The target is a bacterial 3-oxoacyl-[acyl-carrier-protein] reductase.

Target sequence: MLENKVALVTGAGRGIGRQIALTLAKEGATVVVNYNGSRERAEGVVAEIENAGGKAEAYGCDVSDFEACQEMINNVINKYGHLDILVNNAGITRDGLIMKMKEEDFDAVLNTNLKGTFHTIRHSARQMLKQKSGKIINISSVSGVMGNAGQANYAASKAGVIGLTKTMARELASRGITVNAVAPGFIETEMTEVLSDSVKEHACEQIPLGRFGKAEDVAELVAFLASEKGNYITGQVLCVDGGMSI

Starting minibinder: SEEEEKKEIEKLAVKVAEVLKDDDDEDDINEAVSEHTNILHEVGQKAAVEMYDEIKEMVKEAKKKLKQ

In silico complex, binder last:
């Protein structure tokens, strides 16, 4: 139940971000579908929402750009009068073993995944404090919880998002704002469908629930946290990973 | 065997290129490769992470061939 709520979902043109946008709109929110790169994919997500009777618009912004994020957030607030739900999902990878990892690839990942999350919160915080309401959900990763070989930059960025989540939860709580992180594990995508049955079965052996998750598993939790049902949940890191990280 | 693993990785690169189609965005290619190498590493094919750059080049080459 998100009727009359305005949501911004970063990196919402595909994957988990797309499913989050669809799920929030299905629950009644107006969704701003942020993208960087493919306007076509983001407008496709908007069309899916509108065809189902929902409300959405696409907004192109590179979240690593501090001033562009300010403009995006201001435009949303000016157009709708409020911002109720902020989902920080935009992210990139530039994997490599530590001995070969270039500083520029380390910086690029931190600038998008970690600083991008900081940017949107930084520019939204005054409005949410004035509203005395807000739901911030940051998409981390089990890589940020457990670590992962070849992902020094990505894991650091997603672990940093956890620290940012806890700090913002403490700072914003007095005005009824909640801040939580959701950490997906192995989620089925078009890319994982091309894995051999043998690889998939071995990967499932690493997951206590014995299967990959779906983008819907992540999106349903995000919608729950974004609703009034999530009002007493803040500062938490919630793994949607079938038990992989325990 | 190592030779069999390399052949499977090459086949995977072609399939990844097919899913990407005309998407030439470097970040999308990186994410697709990361998704597969991370899963392969978890199932014991640890060389996949070591081959990250090689796999990425295989995907780019396969994408070029699909456009011909």
């Amino acid at each position: 139940m998100l009727e009359n709520k305005v949501a911004l979902v970063t990196g919402a043109g595909r994957g988990i971000g797309r499913q989050i946008a669809l799920t929030l709109a299905k629950e009644g929110a107006t969704v701003v579908v942020n993208y960087n790169g493919s306007r076509e994919r983001a407008e496709g997500v908007v069309a899916e929402i509108e065809n189902a009777g929902g409300k959405a618009e696409a907004y192109g912004c590179d979240v690593s750009d501090f001033e562009a994020c300010q403009e995006m957030i201001n435009n949303v607030i000016n157009k709708y009068g409020h911002l109720d739900i902020l989902v920080n999902n935009a992210g990139i990878t530039r994997d490599g073993l530590i001995m070969k990892m270039k500083e520029e690839d380390f910086d690029a990942v931190l600038n998008t995944n970690l600083k991008g999350t900081f940017h949107t919160i930084r520019h939204s915080a005054r409005q949410m404090l004035k509203q005395k309401s807000g739901k911030i959900i940051n998409i981390s990763s089990v890589s940020g919880v457990m670590g992962n070989a070849g992902q020094a930059n990505y894991a650091a960025s997603k672990a940093g998002v956890i620290g940012l989540t806890k700090t913002m939860a403490r700072e914003l709580a007095s005005r009824g704002i909640t801040v939580n992180a959701v950490a997906p594990g192995f989620i089925e995508t078009e890319m994982t469908e091309v894995l051999s049955d043998s690889v998939k079965e071995h990967a499932c052996e690493q997951i206590p629930l014995g299967r990959f998750g779906k983008a819907e598993d992540v999106a349903e939790l995000v919608a729950f946290l974004a609703s009034e049902k999530g009002n007493y949940i803040t500062g938490q890191v919630l793994c949607v990973d079938g038990g992989m990280s325990i | 065997s190592e030779e069999e693993e390399k052949k499977e990785i090459e086949k995977l690169a072609v399939k990844v290129a097919e899913v990407l189609k005309d998407d030439d965005d470097e970040d999308d290619i990186n994410e697709a490769v990361s998704e597969h190498t991370n899963i392969l590493h978890e199932v014991g094919q640890k060389a996949a992470v070591e081959m990250y750059d090689e796999i990425k080049e295989m995907v780019k080459e396969a994408k070029k061939k699909l456009k011909q």

Every structure and outcome here is a computed prediction, not a laboratory measurement.

Q: Binder Glu42 rests against target Phe186. True or false: E42D would boost the predicted affinity.

A: False; predicted affinity goes down. Asp42 still meets Phe186, but its shorter side chain probably brings the charge closer and offers the ring less nonpolar surface. The starting sequence remains the working design, the basis for the next round.

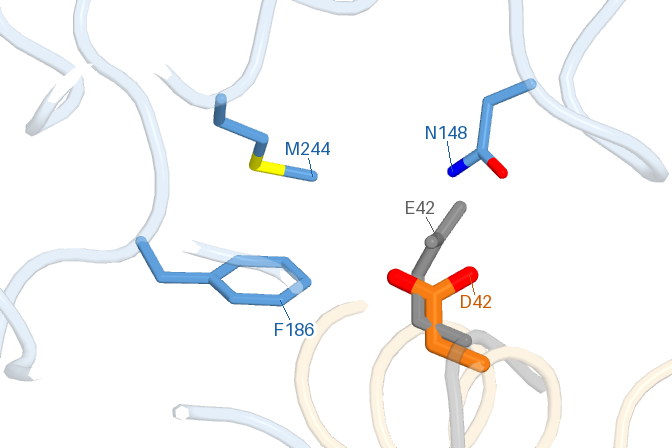
E42D near target Asn148, Phe186 and Met244, with the old side chain gray, the new one orange and target residues blue. These views use one predicted model apiece and draw its polar contacts as dashes; the text follows the consensus of the predictions, so the two can differ.

Q: Binder Leu40 sits against target Val199. Would L40F likely compromise the binder's hold?

A: Yes, likely compromising it. Phe40 only grazes target Leu195 and Val199, and binder His36 loses contact with target Val194. The rigid ring seems to fit less well than leucine, so Leu40 stays.

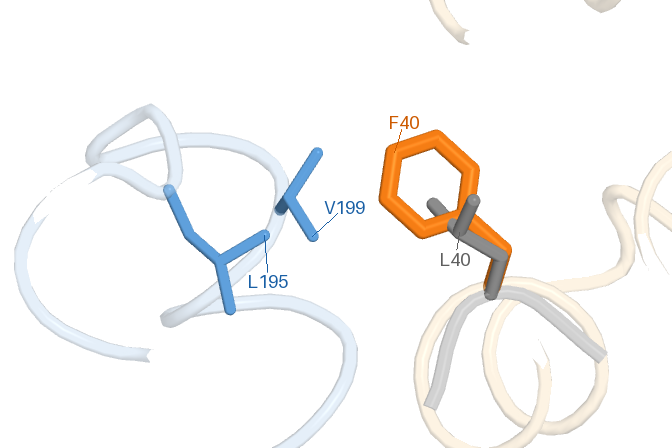
L40F beside target Leu195 and Val199.

Q: Binder Lys15 touches target Val194, Asp25 skims Gly37, Glu35 hydrogen-bonds to Thr189 and meets Met191, and Ile39 nestles among Phe186, Leu195 and Phe212. Does K15Q/D25M/E35K/I39T compromise predicted recognition of the target?

A: Yes, severely, and the set is dropped. No reliable placement of the binder emerges. A small, polar threonine in Ile39's hydrophobic site is a plausible cause, though the mutations cannot be separated.

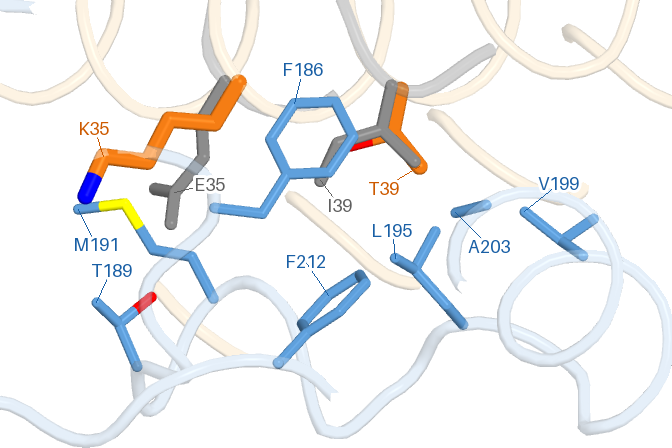
I39T and E35K with target Phe186, Thr189, Met191, Leu195 and Phe212.

Q: Binder Leu20, Glu35 and His36 all touch target Met191. Glu35 also bonds to Thr189, His36 bonds to the Met191 backbone and contacts Val194 and Leu195, and Val43 meets His202 and Ala203. Does binding get worse or better with L20M/E35T/H36W/V43T?

A: Most likely neither, so the working design stands. Met20 keeps its contact and Thr43 adds target Val199, while Thr35 and Trp36 lose the hydrogen bonds and touch only lightly. Gains and losses may cancel.

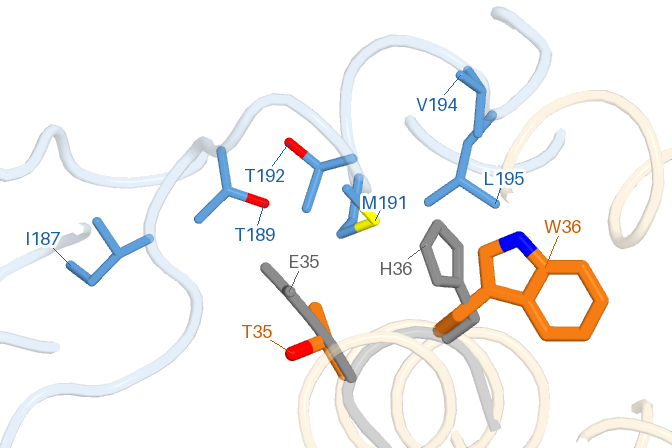
H36W and E35T near target Thr189, Met191, Thr192, Val194 and Leu195.

Q: Binder Leu20 leans on target Met191. How would you describe the impact of L20I on binding?

A: Negative, most likely, and Leu20 stays. Ile20 hardly reaches Met191. Isoleucine branches next to the backbone, so it may lack the reach of leucine or methionine here.

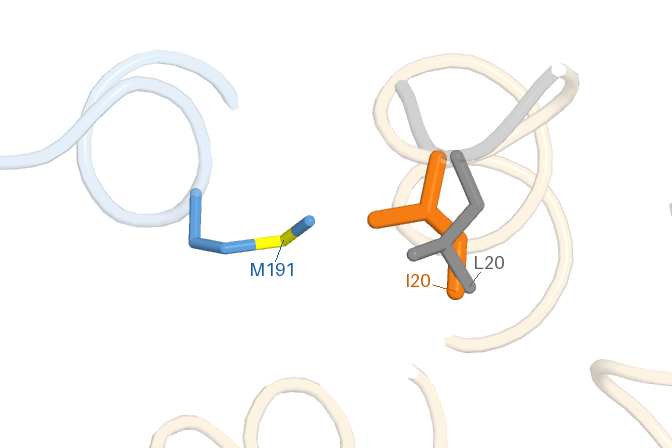
L20I beside target Met191.

Q: Binder Glu50, in the third helix, lies against target Leu97. Tell me whether the E50W variant gains or loses predicted affinity.

A: It loses predicted affinity and is set aside. Trp50 still touches Leu97, so the contacts do not explain the drop.

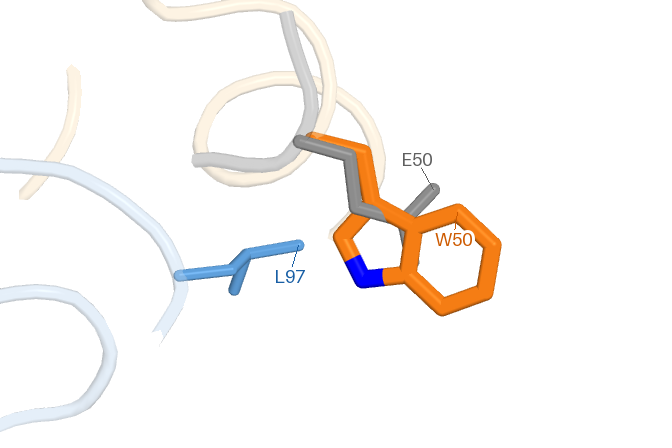
E50W beside target Leu97.

Q: Binder Ala32 touches target Met191, Ile39 meets Phe186, Leu195 and Phe212, Glu50 meets Leu97, and Tyr52 meets Asp95. True or false: A32E/I39N/E50I/Y52T would boost the predicted affinity.

A: False; predicted affinity falls sharply, and nothing is kept. The binder's position becomes uncertain. Polar side chains at 32 and 39 would face nonpolar partners, but any of the mutations could be responsible.

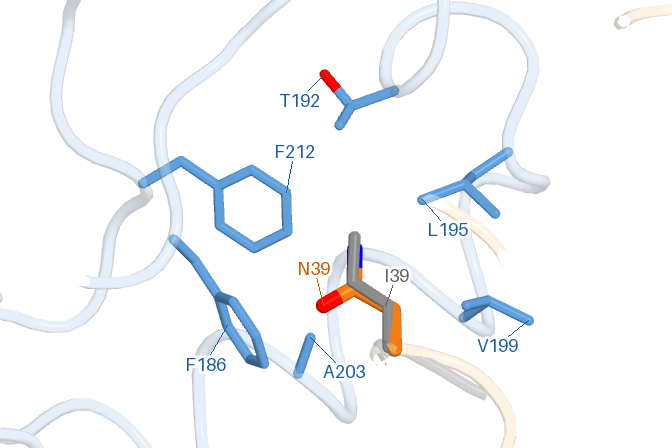
I39N, laid onto the earlier design's pose, among target Phe186, Leu195, Val199 and Phe212.

Q: Binder Leu12, in the first helix, covers target Val194 and Leu195. Would L12G likely compromise the hold?

A: Yes, it probably loosens, so Leu12 stays. Gly12 makes no lasting contact. Binder Val16 and Val19 gain contacts, but Leu20 and His36 lose target Met191. Glycine removes a hydrophobic side chain and may also unsettle the helix.

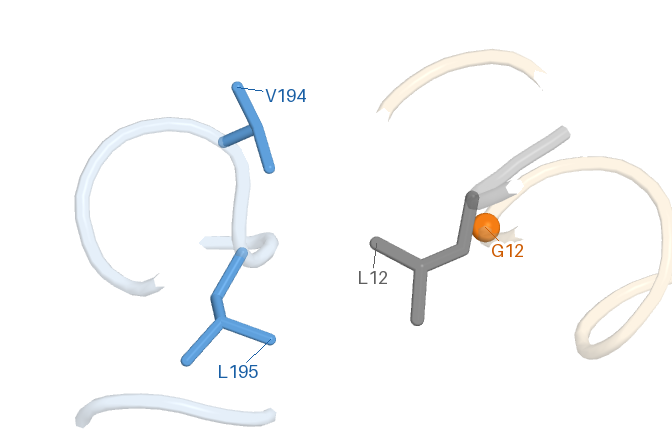
L12G near target Val194 and Leu195.

Q: Binder Glu50 still rests on target Leu97. Does E50L compromise predicted recognition?

A: Yes, heavily, and Glu50 stays. The complex can no longer be modelled with confidence. Leucine beside leucine looks reasonable, yet it fares poorly, as tryptophan does. Glutamate's charge or polarity may matter in a way the contacts do not reveal.

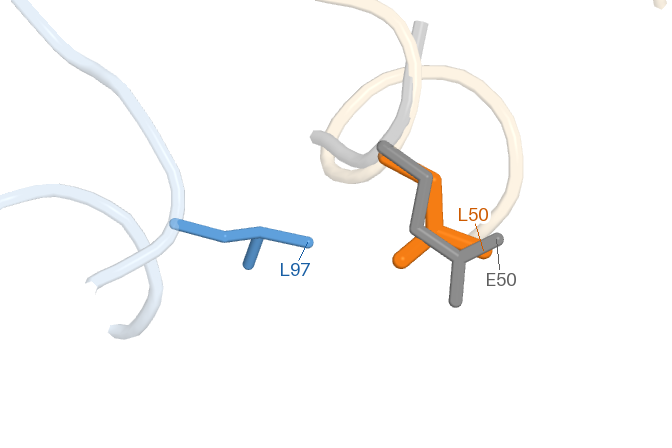
E50L beside target Leu97.

Q: Binder Lys15 touches target Val194, Asn30 makes a backbone hydrogen bond with Thr93, and Glu31 forms a salt bridge with Arg14. Does binding get worse or better with K15V/N30H/E31I?

A: Worse, most likely, and the set is discarded. Val15 and His30 preserve the old contacts, His30 adds target Arg94, and binder Ser34 moves its hydrogen bond from target Thr93 to Gln151. Ile31 cannot pair with Arg14's charge, the likeliest cost, though it is not tested alone.

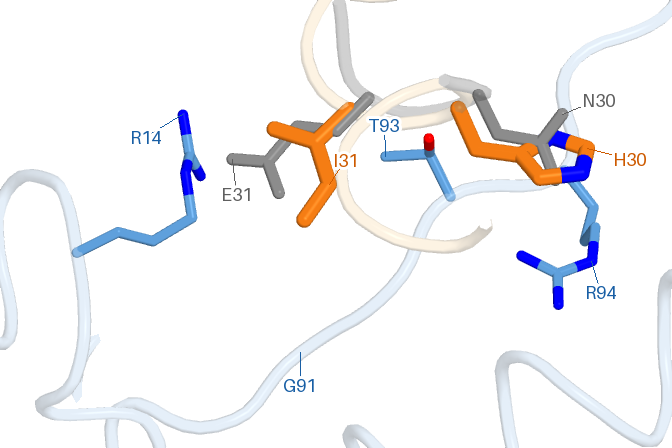
N30H and E31I near target Arg14, Gly91, Thr93 and Arg94.

Q: Binder Glu35 hydrogen-bonds to target Thr189 and touches Met191. How would you describe the impact of E35L on binding?

A: Positive, most likely, and this becomes the working design. Leu35 gives up the hydrogen bond but fits against target Met191 and Thr192, while binder Val16 also reaches Met191. Nonpolar contact here seems worth more than a bond that requires partly burying a charge.

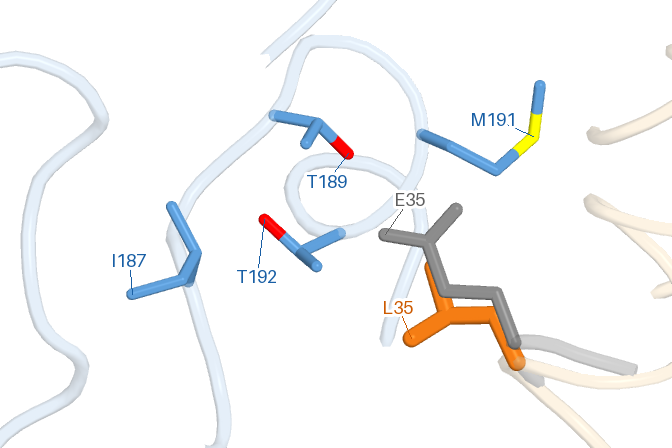
E35L among target Ile187, Thr189, Met191 and Thr192.

Q: Binder Asn30 has its backbone bond with target Thr93, Glu31 pairs with Arg14, and Glu42 now lies against Gln206. Tell me whether N30Y/E31D/E42F gains or loses predicted affinity.

A: It gains predicted affinity, and all three mutations carry forward. Phe42 settles among target Phe186, Ala203, Gln206, Ile207 and Met244, with a backbone hydrogen bond to Gln206. Asp31 keeps the salt bridge and bonds to Thr93, while Tyr30 keeps its backbone bond and leans on Arg94, which also pairs with binder Asp27. Filling the hydrophobic site at 42 is a plausible reason, but the credit belongs to the set.

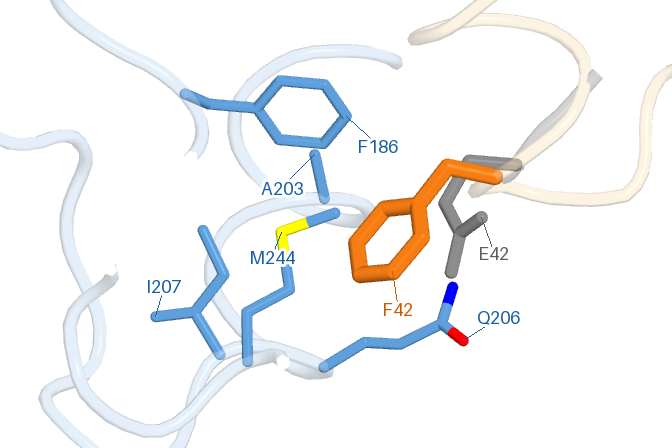
E42F among target Phe186, Ala203, Gln206, Ile207 and Met244.

Q: Binder Asn38 hydrogen-bonds to target Asn148, His41 brushes Asn148 and Ala149, and Lys6 and Lys56 make no lasting contact. True or false: K6I/N38Q/H41Y/K56V would boost the predicted affinity.

A: True, predicted affinity goes up, and the set joins the working design. The longer Gln38 lies along target Asn148 and Gln151 and bonds to the Ala149 backbone, while Tyr41 rests on Ala149. Binder Glu50 gains a backbone bond with target Lys100, though Leu35 loses Met191. A closer fit to the Ala149 loop may explain the gain, since Ile6 and Val56 remain off the interface.

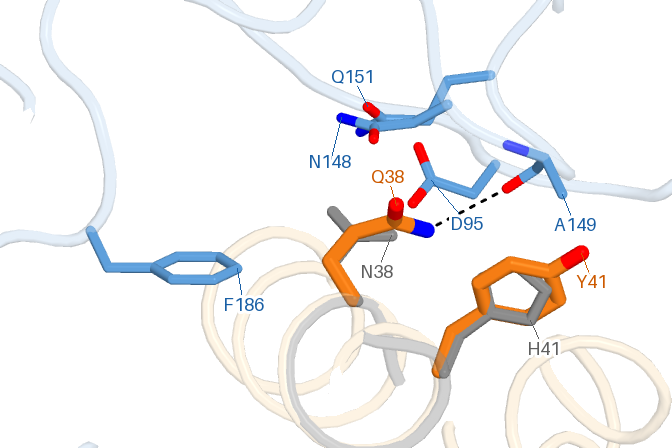
N38Q and H41Y near target Asn148, Ala149 and Gln151.

Q: Binder Lys15 touches target Val194, Tyr30 engages Thr93 and Arg94, and Phe42 fills the site between Phe186 and Met244. Would K15S/Y30F/F42L likely compromise the hold?

A: Yes, likely compromising it, so the working design stands. Ser15 and Phe30 retain their partners, but Leu42 loses target Ile207, Met244 and the Gln206 hydrogen bond. The smaller side chain probably underfills the site, although the other mutations may contribute.

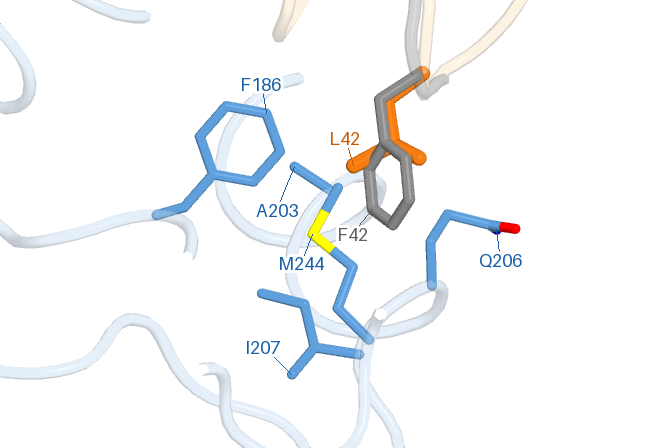
F42L among target Phe186, Ala203, Gln206, Ile207 and Met244.

Q: Binder Val43 meets target His202 and Ala203, Gln45 skims Val199, and Tyr52 lies on Arg94 and Asp95. Does V43Y/Q45S/Y52N compromise predicted recognition?

A: Yes, greatly, and none is kept. Tyr43 trades Ala203 for Val199, Ser45 loses contact, and Asn52 retains only Asp95. Binder Asp25 also loses a salt bridge with target Arg41, though Glu54 gains one with Lys100. Tyrosine may be too bulky where valine and threonine fit, and losing the ring at 52 may add to the damage.

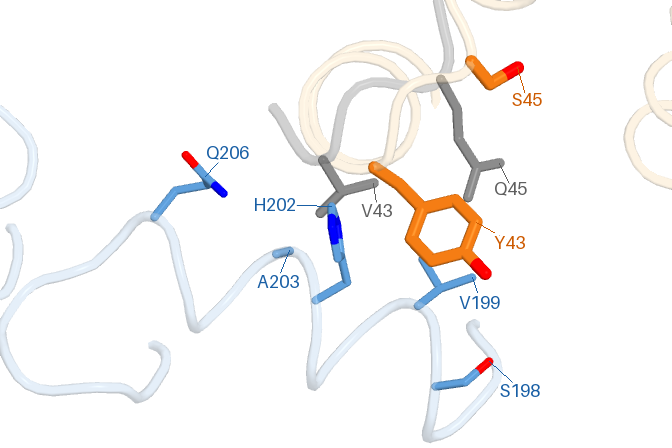
V43Y and Q45S near target Val199, His202 and Ala203.

Q: Binder Leu20 touches target Met191, Leu40 touches Val199, Glu50 engages Leu97 and Lys100, and Glu54 grazes Lys100. Does binding get worse or better with L20K/L40R/E50A/E54F?

A: Much worse, most likely, and the set is dropped. No dependable bound arrangement is found. Charges replace leucines that face nonpolar partners, and Glu50 is removed; either could be the cause.

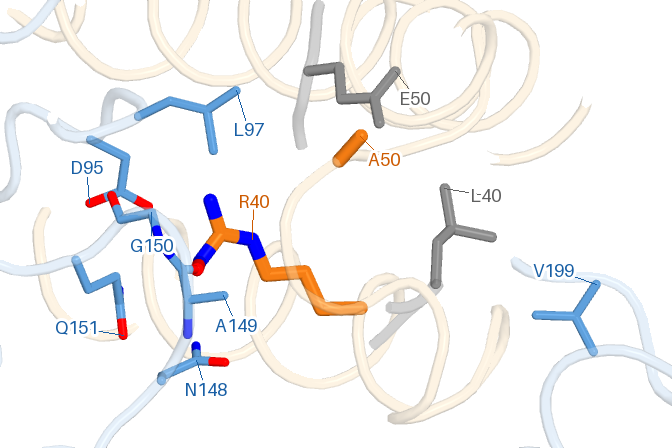
L40R and E50A with target Leu97, Ala149 and Val199.

The best design is the one from round 13, carrying K6I/N30Y/E31D/E35L/N38Q/H41Y/E42F/K56V. It is predicted to bind far better than the start, with a confidently modelled interface.

Final minibinder: SEEEEIKEIEKLAVKVAEVLKDDDDEDDIYDAVSLHTQILYFVGQKAAVEMYDEIVEMVKEAKKKLKQ

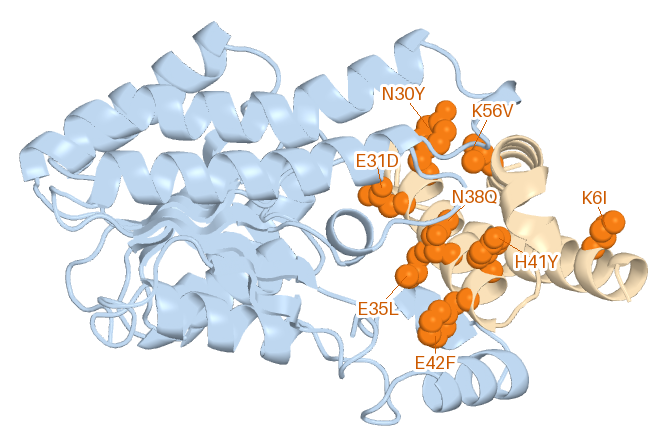
The final complex, with the target pale blue, the binder pale orange and the side chains that differ from the start as orange spheres.

The predictions favor a hydrophobic face against the target stretch from Phe186 to Phe212. Single mutations support leucine at binder positions 12, 20, 35 and 40. Contacts and grouped mutations also point to Ile39, a compact residue at 43 and a large aromatic at 42 that reaches target Ile207 and Met244.

Around that face, they favor acidic binder residues at 23, 25, 27, 28 and 31 opposite target Arg14, Arg41 and Arg94. Binder Tyr30 and Tyr52 lie along target Arg94, and Gln38 and Tyr41 fit the Ala149 loop, though none is tested alone.

They disfavor glycine at binder position 12, isoleucine at 20, phenylalanine at 40 and aspartate at 42, and less certainly a polar residue at 39 or charges at 20 and 40. Binder Glu50 is best left in place: both hydrophobic replacements tested alone weaken predicted binding, despite the neighboring target Leu97.